# A Helical Minibinder Against Anaphase-Promoting Complex Subunit 7

The target was a stretch of subunit 7 of the anaphase-promoting complex, a ubiquitin ligase that regulates cell division, here from flowering plants.

Target sequence: MLKRSLRVDDRHITGYIMKGNLHLSLNRPDLAVTDFRGAQELRADLRSYQGLVRAYLALSKCKDALFTAREAMKVMHQSAKALKLVGDVHAISSSGREKARKFYESAIRLEPGFLGAALALADLHVAEGRNKEAVLLLERYLRQWADDSLHIKLAQVFAATSLLSDALSHYQSALRINPHNEAAKKGLERLEKQMKGVDPDAPEDEDENEADDVDGDQDDAELL

The site was mostly helical. It combined hydrophobic residues (Leu66, Met73, Leu83, Val86, Phe103, Leu110), basic ones (Arg70, Lys74, Lys99, Lys102, Arg109), the polar His90 and Ser106, and a loop bearing His77 and Gln78. The binder, 63 residues long, met it with two helices.

Starting binder: SSEETDRNMSEFLYLARQKKLTEEELEREEDSGKKDYPIIKELEEIIEYLRKRANALVDILVN

Modelled complex:
């Protein structure tokens, strides 16, 4: 009886999370908020807090996003993902980057293998013009974890700093790990155009090269 | 204060770890064949104390 009740609640929570994620993919963050709140009424679940933060940020409701991330930390004191979630909200503005860095570093200290926090920290370094620090961090992680996302991020940093041979090597490494990684395919295609002196945003592949680059959306891996 | 934030974060992580360890101790006491209710109550009070302190630090750290 108790096991059966918990299974029913789990299915309902997962259903709300799936609907919320679908509404986000359809650019309906207003509806996604309702879905994720539905999950929270059943039980505290990190996925609902992550979804709400994404939805509130899409609605430009930064105060609501910060409140949601704070509540995640209060409900889940031992969650590196809750720490990262607070970091994500603060990272939106340049004035919040120092606080975001402290939360990401604390998430990594709590869970050293948390690639999502490491990738977010690398993004902060890049945003602050500290490409060397981003490279060192990503290379340190690659020595311990073979992951396509790390290679893609590193390739993007190298491409942005005109180290095109290094960028090529890392995109290729990402595809060796995961041949179906669309972000790596798009990144490699853009890089190859750049190396030939062609405009990487040329119309032929315009939809494939637009704002779908992975570096802004890597947090989605933790939602699964 | 950047140093104050670092100190508060370190204390939060310490309190969170102590809370988890105490919760595991409570679970072991509750799962024993002989439930010692005075010990269970003491563990529950410690957990609540740690929860309140950790949450006060969350309020400081997040804002």
């Amino acid at each position: 009886m108790l096991k059966r009740s918990l299974r029913v609640d789990d299915r309902h929570i997962t259903g709300y999370i799936m609907k919320g994620n679908l509404h986000l993919s359809l650019n309906r963050p207003d509806l996604a908020v309702t879905d994720f709140r539905g999950a929270q009424e059943l039980r505290a679940d990190l996925r609902s807090y992550q979804g709400l933060v994404r939805a509130y940020l899409a609605l430009s409701k930064c105060k609501d996003a910060l409140f949601t991330a704070r509540e995640a930390m209060k409900v889940m004191h031992q969650s590196a993902k809750a720490l990262k979630l607070v970091g994500d909200v603060h990272a939106i503005s340049s004035s919040g980057r120092e606080k975001a860095r402290k939360f990401y570093e604390s998430a990594i200290r709590l869970e050293p293998g948390f690639l999502g926090a490491a990738l977010a920290l690398a993004d902060l370094h890049v945003a602050e013009g500290r490409n060397k620090e981003a490279v060192l961090l990503l290379e340190r992680y690659l020595r311990q974890w073979a992951d396509d996302s790390l290679h893609i991020k590193l390739a993007q940093v190298f491409a942005a700093t005109s180290l095109l041979s290094d960028a090529l090597s890392h995109y290729q490494s990402a595809l060796r790990i995961n041949p179906h990684n669309e972000a790596a395919k798009k990144g490699l295609e853009r890089l190859e155009k750049q190396m030939k002196g062609v405009d990487p945003d040329a119309p032929e592949d315009e939809d494939e090269n637009e704002a779908d680059d992975v570096d802004g959306d890597q947090d989605d891996a933790e939602l699964l | 204060s950047s140093e104050e934030t670092d100190r508060n974060m370190s204390e939060f992580l310490y309190l969170a770890r102590q809370k988890k360890l105490t919760e595991e101790e409570l679970e072991r006491e509750e799962d024993s064949g002989k439930k010692d209710y005075p010990i269970i109550k003491e563990l529950e009070e410690i957990i609540e104390y740690l929860r309140k302190r950790a949450n006060a630090l969350v309020d400081i750290l997040v804002n």

Below, positions up to 63 are the binder's and higher ones the target's. Each trial mutated the best design so far, the incumbent, and was compared with it. All structures and effects on binding came from computation, not experiment.

## The hydrophobic patch and the His77 loop

Trial 1, L13F/V58I/V62A, gave a large predicted loss. Leu13 had rested on the target's Arg109, Val58 on Met73 and Lys74, and Val62 on Leu66, Arg70 and Val86. The variant could not be placed reliably. Alanine would cover less of the hydrophobic patch than Val62 had, though no mutation was tested alone.

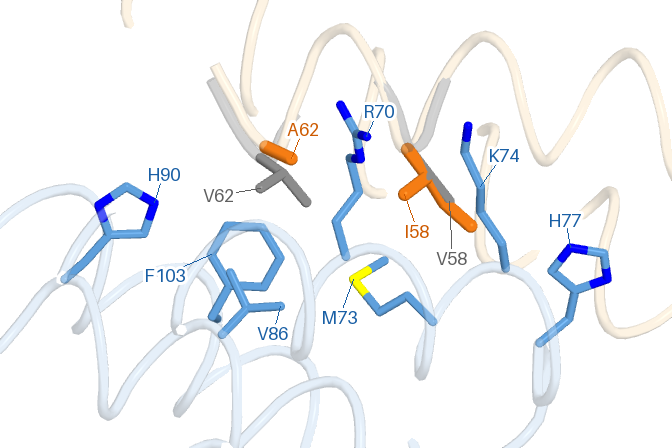
V62A and V58I laid onto the earlier design's pose, with old side chains gray, new ones orange and target residues, including Arg70, Met73 and Val86, blue. In every panel, a dashed line is a polar contact in that particular model; the description keeps to bonds found in a majority of the models.

In trial 2, D6E/F12Y/R51Y was predicted to impair binding. Glu6 formed its salt bridge with the target's Arg109, whereas Asp6 had paired with Lys102. Both tyrosines kept their predecessors' partners, and Met9 reached Leu83. However, Lys19 lost its hydrogen bond to His77 and Lys20 left Gln78, suggesting a looser hold on the loop.

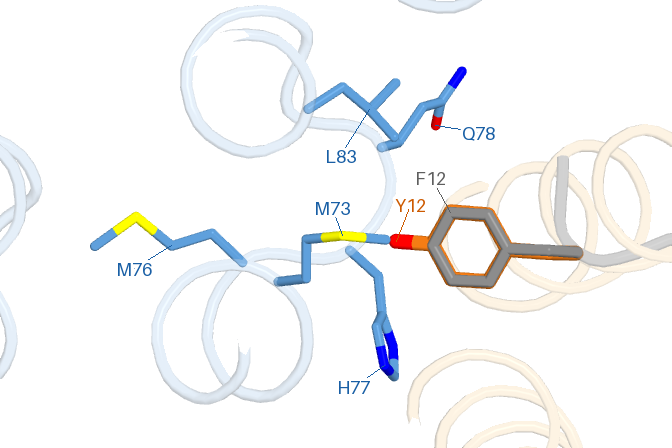
F12Y beside the target's Met73, His77 and Leu83.

K20T/V58A, in trial 3, was much less likely to bind, by the model, and yielded no dependable pose. Shortening both side chains may have withdrawn Lys20's contact with Gln78 and Val58's cover of Met73 and Lys74.

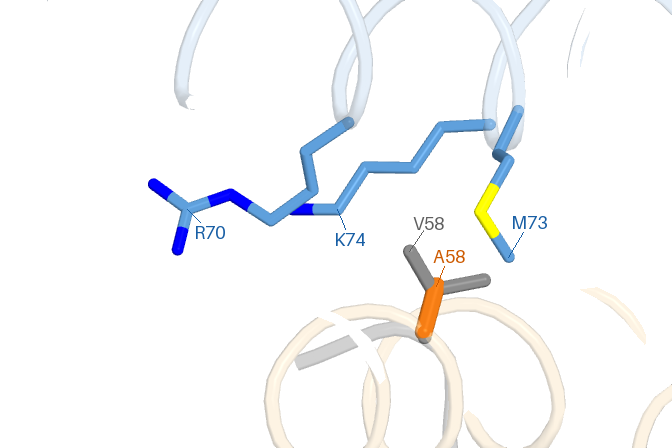
V58A with the target's Arg70, Met73 and Lys74.

Trial 4, K20S/V62M, was predicted to diminish binding sharply, again leaving the complex uncertain. Serine offered little reach toward Gln78, and a long methionine may have fitted poorly where compact Val62 had met Leu66 and Val86. The starting design remained the incumbent.

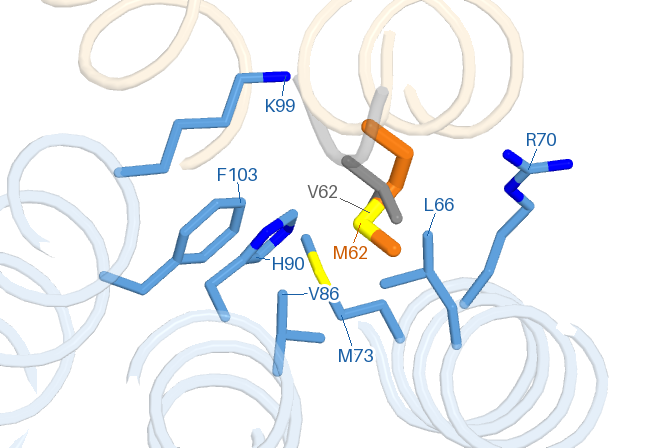
V62M among the target's Leu66, Arg70, Val86 and His90.

## The surfaces around Phe103 and Met73

Trial 5 introduced M9F/E29V, a predicted gain. Phe9 kept methionine's contacts with the target's Phe103 and Ser106 and added Lys102, while Ser10 gained a hydrogen bond to Arg109. An aromatic ring can pack against both another ring and a lysine's hydrocarbon stem. Position 29 made no lasting target contact before or after, so Phe9 was the likelier cause, though unproven. Both mutations were carried forward.

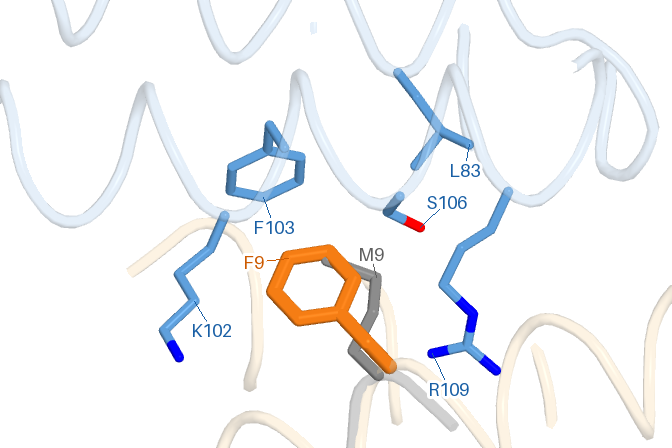
M9F near the target's Lys102, Phe103 and Ser106.

A54L/V58I/N63D, in trial 6, was predicted to improve binding. Leu54 put a larger side chain against His77, where alanine had been. Ile58 kept Met73 and Lys74 but gave up Arg70, and Phe12 reached Leu83. Asp63 lost asparagine's backbone hydrogen bond to Lys99 and only grazed that residue and Arg70. Fuller hydrophobic packing was a plausible explanation, and this variant became the incumbent. Evidently Ile58, also present in trial 1, could be accommodated.

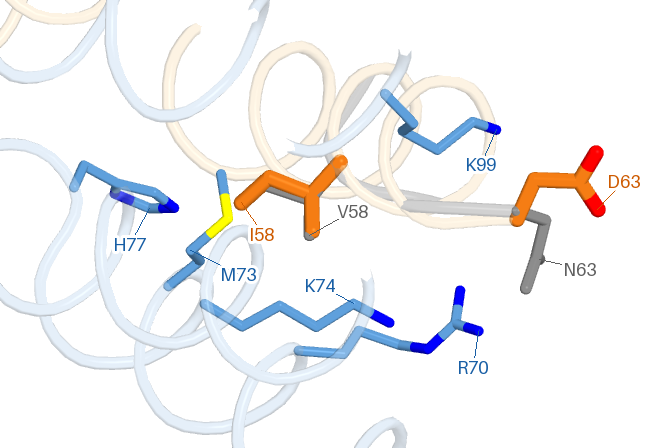
V58I and N63D with the target's Arg70, Met73, Lys74 and Lys99.

For trial 7, R17K/R51G/L61F, the model predicted a large loss. Phe61 packed against Met73 and Phe103 and made a backbone hydrogen bond to Lys99, far more than leucine had done. Yet Gly51 all but abandoned arginine's contact with His77, Lys17 lost a faint contact with Gln78, and Asp59 lost its salt bridge to Arg70. Glycine may also have destabilized the second helix.

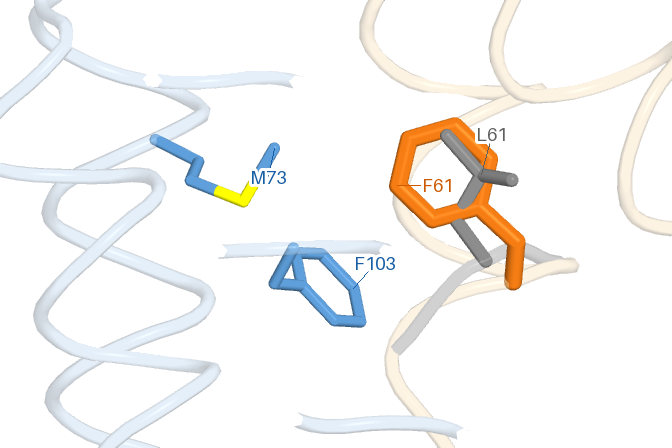
L61F beside the target's Met73 and Phe103.

Trial 8, L13F/I58F/L61M, was predicted to diminish binding. Phe58 left Lys74 and extended to Arg70, Ala82, Leu83 and Val86, Phe13 exchanged Ser106 for Leu110, and Met61 settled on Phe103. Meanwhile Thr5 parted from Lys102, Lys19 lost its hydrogen bond to His77, and Lys20 left Gln78. The added bulk seemed to shift the first helix at the expense of both ends of its contact surface.

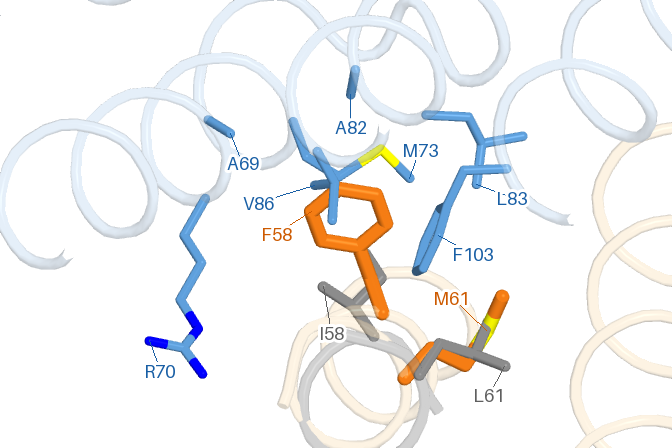
I58F and L61M near the target's Met73, Leu83, Val86 and Phe103.

L13F/R17V/V62S brought a predicted loss in trial 9. Ser62 hydrogen-bonded to Arg70 and kept the backbone bond to His90, but surrendered valine's packing on Leu66, Val86 and Phe103. Phe13 added Leu83 and Leu110, while Val17, like arginine, only brushed Gln78. The Phe12–Leu83 and Arg51–His77 contacts and the Asp59–Arg70 salt bridge disappeared. A new polar bond apparently could not repay the lost packing.

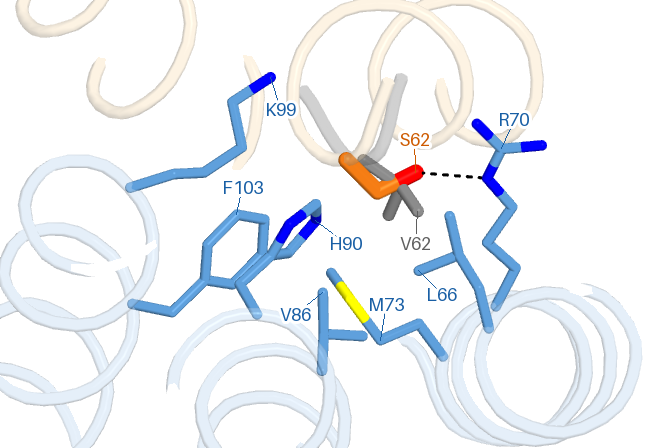
V62S with the target's Leu66, Arg70, Val86 and Phe103.

## The polar rim and the adjoining helices

Trial 10, A16V/R17P, was predicted to impair binding severely, and no credible pose emerged. Ala16 had made a backbone hydrogen bond to the target's Gln78, which Arg17 scarcely reached. Proline breaks helical hydrogen bonding and valine favors helices less than alanine does, so either could have distorted this turn.

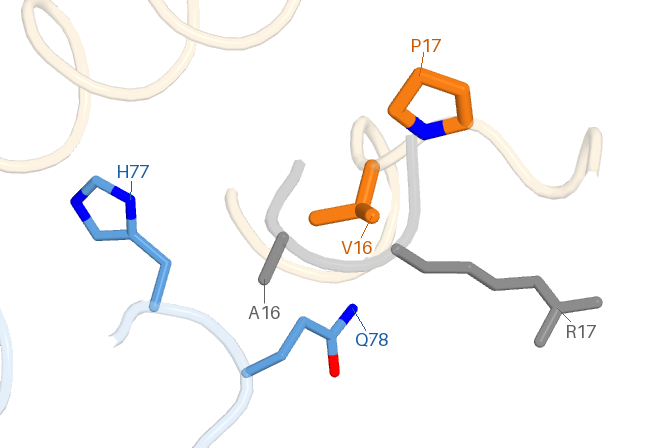
A16V and R17P laid onto the earlier design's pose, by the target's His77 and Gln78.

With S2Y/D6Q/N55T, trial 11 produced a large predicted loss and no trustworthy complex. Ser2 had been marginal, but neutral glutamine could not reproduce Asp6's salt bridge to Lys102. Threonine might also have been unable to replace Asn55, which lay against Lys74 and hydrogen-bonded to His77.

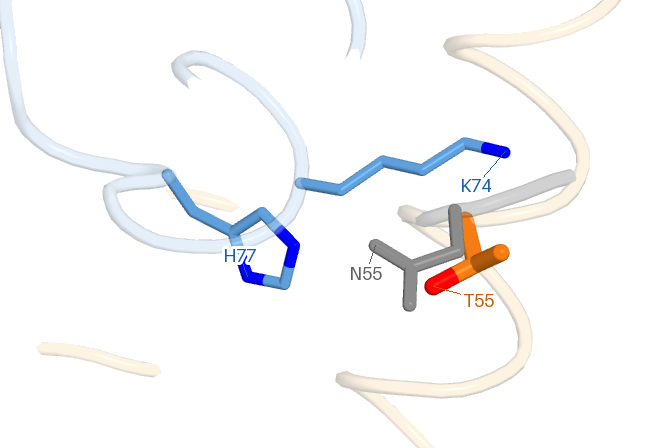
N55T beside the target's Lys74 and His77.

By the model, L13S/V62Q in trial 12 was far less likely to bind, and its placement was unresolved. Leu13 had covered Ser106 and Arg109, and Val62 the hydrophobic patch. Making both polar probably removed packing from the two helices at once.

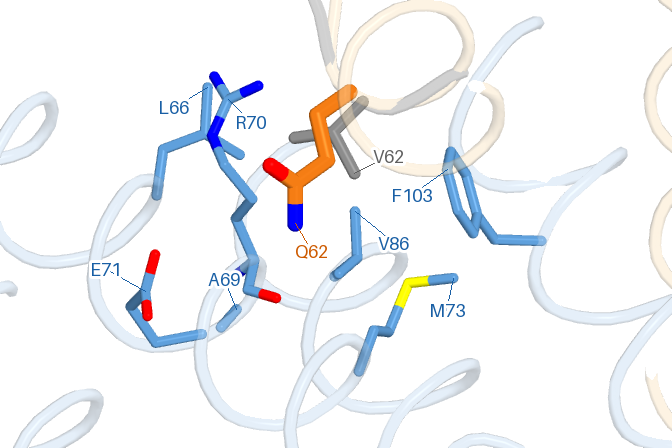
V62Q laid onto the earlier design's pose, among the target's Leu66, Arg70, Val86 and Phe103.

Trial 13, F9Y/L54F, was predicted to diminish binding greatly. Without a reliable pose, the cause stayed open. Tyrosine may have buried a hydroxyl where Phe9 met Lys102, Phe103 and Ser106, or phenylalanine may have crowded His77 where leucine had fitted.

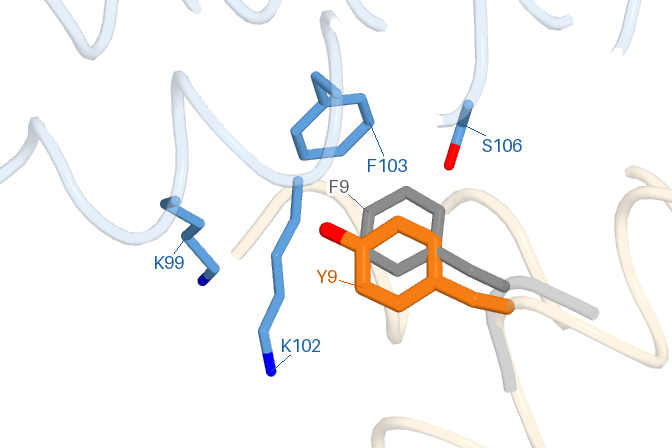
F9Y near the target's Lys102, Phe103 and Ser106.

## From Lys102 across to Met73

F9M/A16G/I58V, in trial 14, left predicted binding about the same, and the incumbent stayed. Met9 dropped Lys102, Val58 regained Arg70, and the Phe12–Leu83 and Val62–Phe103 contacts lapsed. Gly16 lost the backbone hydrogen bond to Gln78, but Arg17 supplied one instead. Since positions 9 and 58 had reverted without evident cost, neither Phe9 nor Ile58 appeared indispensable.

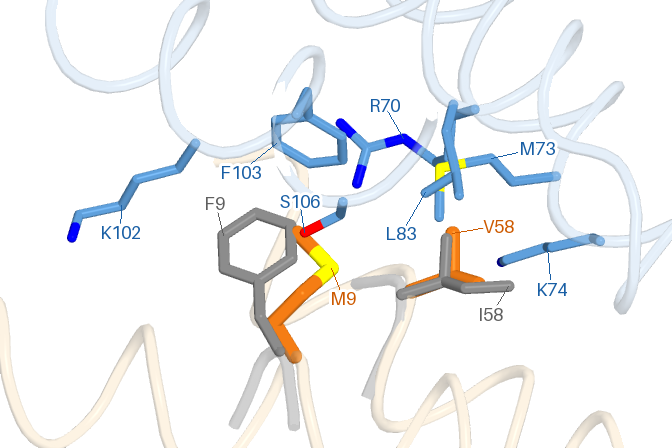
F9M and I58V with the target's Met73, Lys74, Lys102 and Phe103.

Trial 15, S2D/K20Y/D63S, made little predicted difference and was not retained. Ser63 restored the backbone hydrogen bond to Lys99, and Tyr20 took over lysine's packing on Gln78. Against this, Asp2 lay near the like charge of the target's Glu98, and the Thr5–Lys102 and Arg51–His77 contacts were lost. These effects may have cancelled.

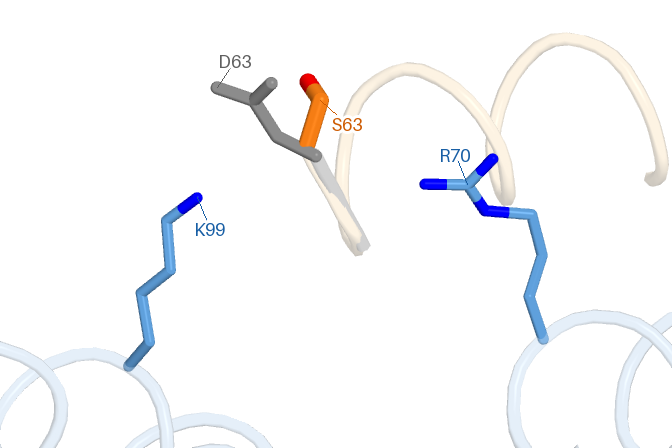
D63S beside the target's Arg70 and Lys99.

In trial 16, L13S/I58W gave a large predicted loss. Ser13 traded leucine's packing for a hydrogen bond to Ser106. Trp58 kept Met73 and Lys74, spread onto Ala82, Leu83 and Val86, and hydrogen-bonded to Arg70's backbone. As with Phe58, Ala16 moved onto Leu110 while the Thr5–Lys102, Lys19–His77 and Lys20–Gln78 interactions were lost. The repetition suggested that a large ring here displaced the first helix, although both variants also altered Leu13.

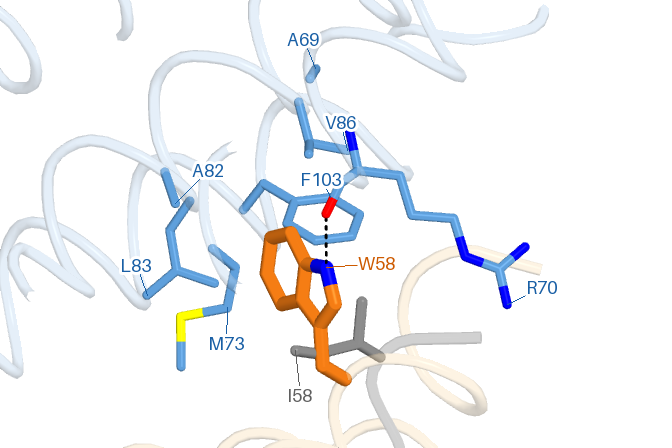
I58W among the target's Arg70, Met73, Leu83 and Val86.

## The whole interface

The best design was that of trial 6, carrying M9F/E29V/A54L/V58I/N63D. It had a confidently modelled interface and was a large predicted gain over the start.

Final binder: SSEETDRNFSEFLYLARQKKLTEEELERVEDSGKKDYPIIKELEEIIEYLRKRLNALIDILVD

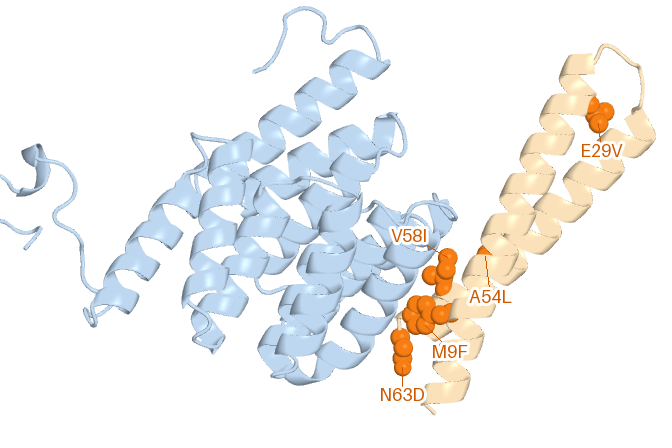
The final complex, with the target pale blue, the binder pale orange and the side chains that differ from the start as orange spheres.

The predictions favored a hydrophobic center of moderately sized side chains, although combined mutations made each assignment an inference. On the binder's first helix, this meant phenylalanine or methionine at 9 against Phe103, Phe12 against Met73 and Leu83, and Leu13 over Ser106 and Arg109. On the second, it meant Leu54 against His77, isoleucine or valine at 58 on Met73 and Lys74, and valine at 62 in the patch around Leu66 and Val86.

Around that center, the favored designs paired Asp6 with the target's Lys102 and Asp59 with Arg70 and Lys74. They held His77 through Lys19, Arg51 and Asn55, and met Gln78 with a small residue at 16 and a long or aromatic one at 20.

The predictions disfavored variants with aromatic rings or alanine at 58, any tested replacement of Leu13 or Val62, proline at 17 or glycine at 51. Extra contacts in the center brought no predicted benefit when they came at the cost of those with Lys102 and the His77 loop.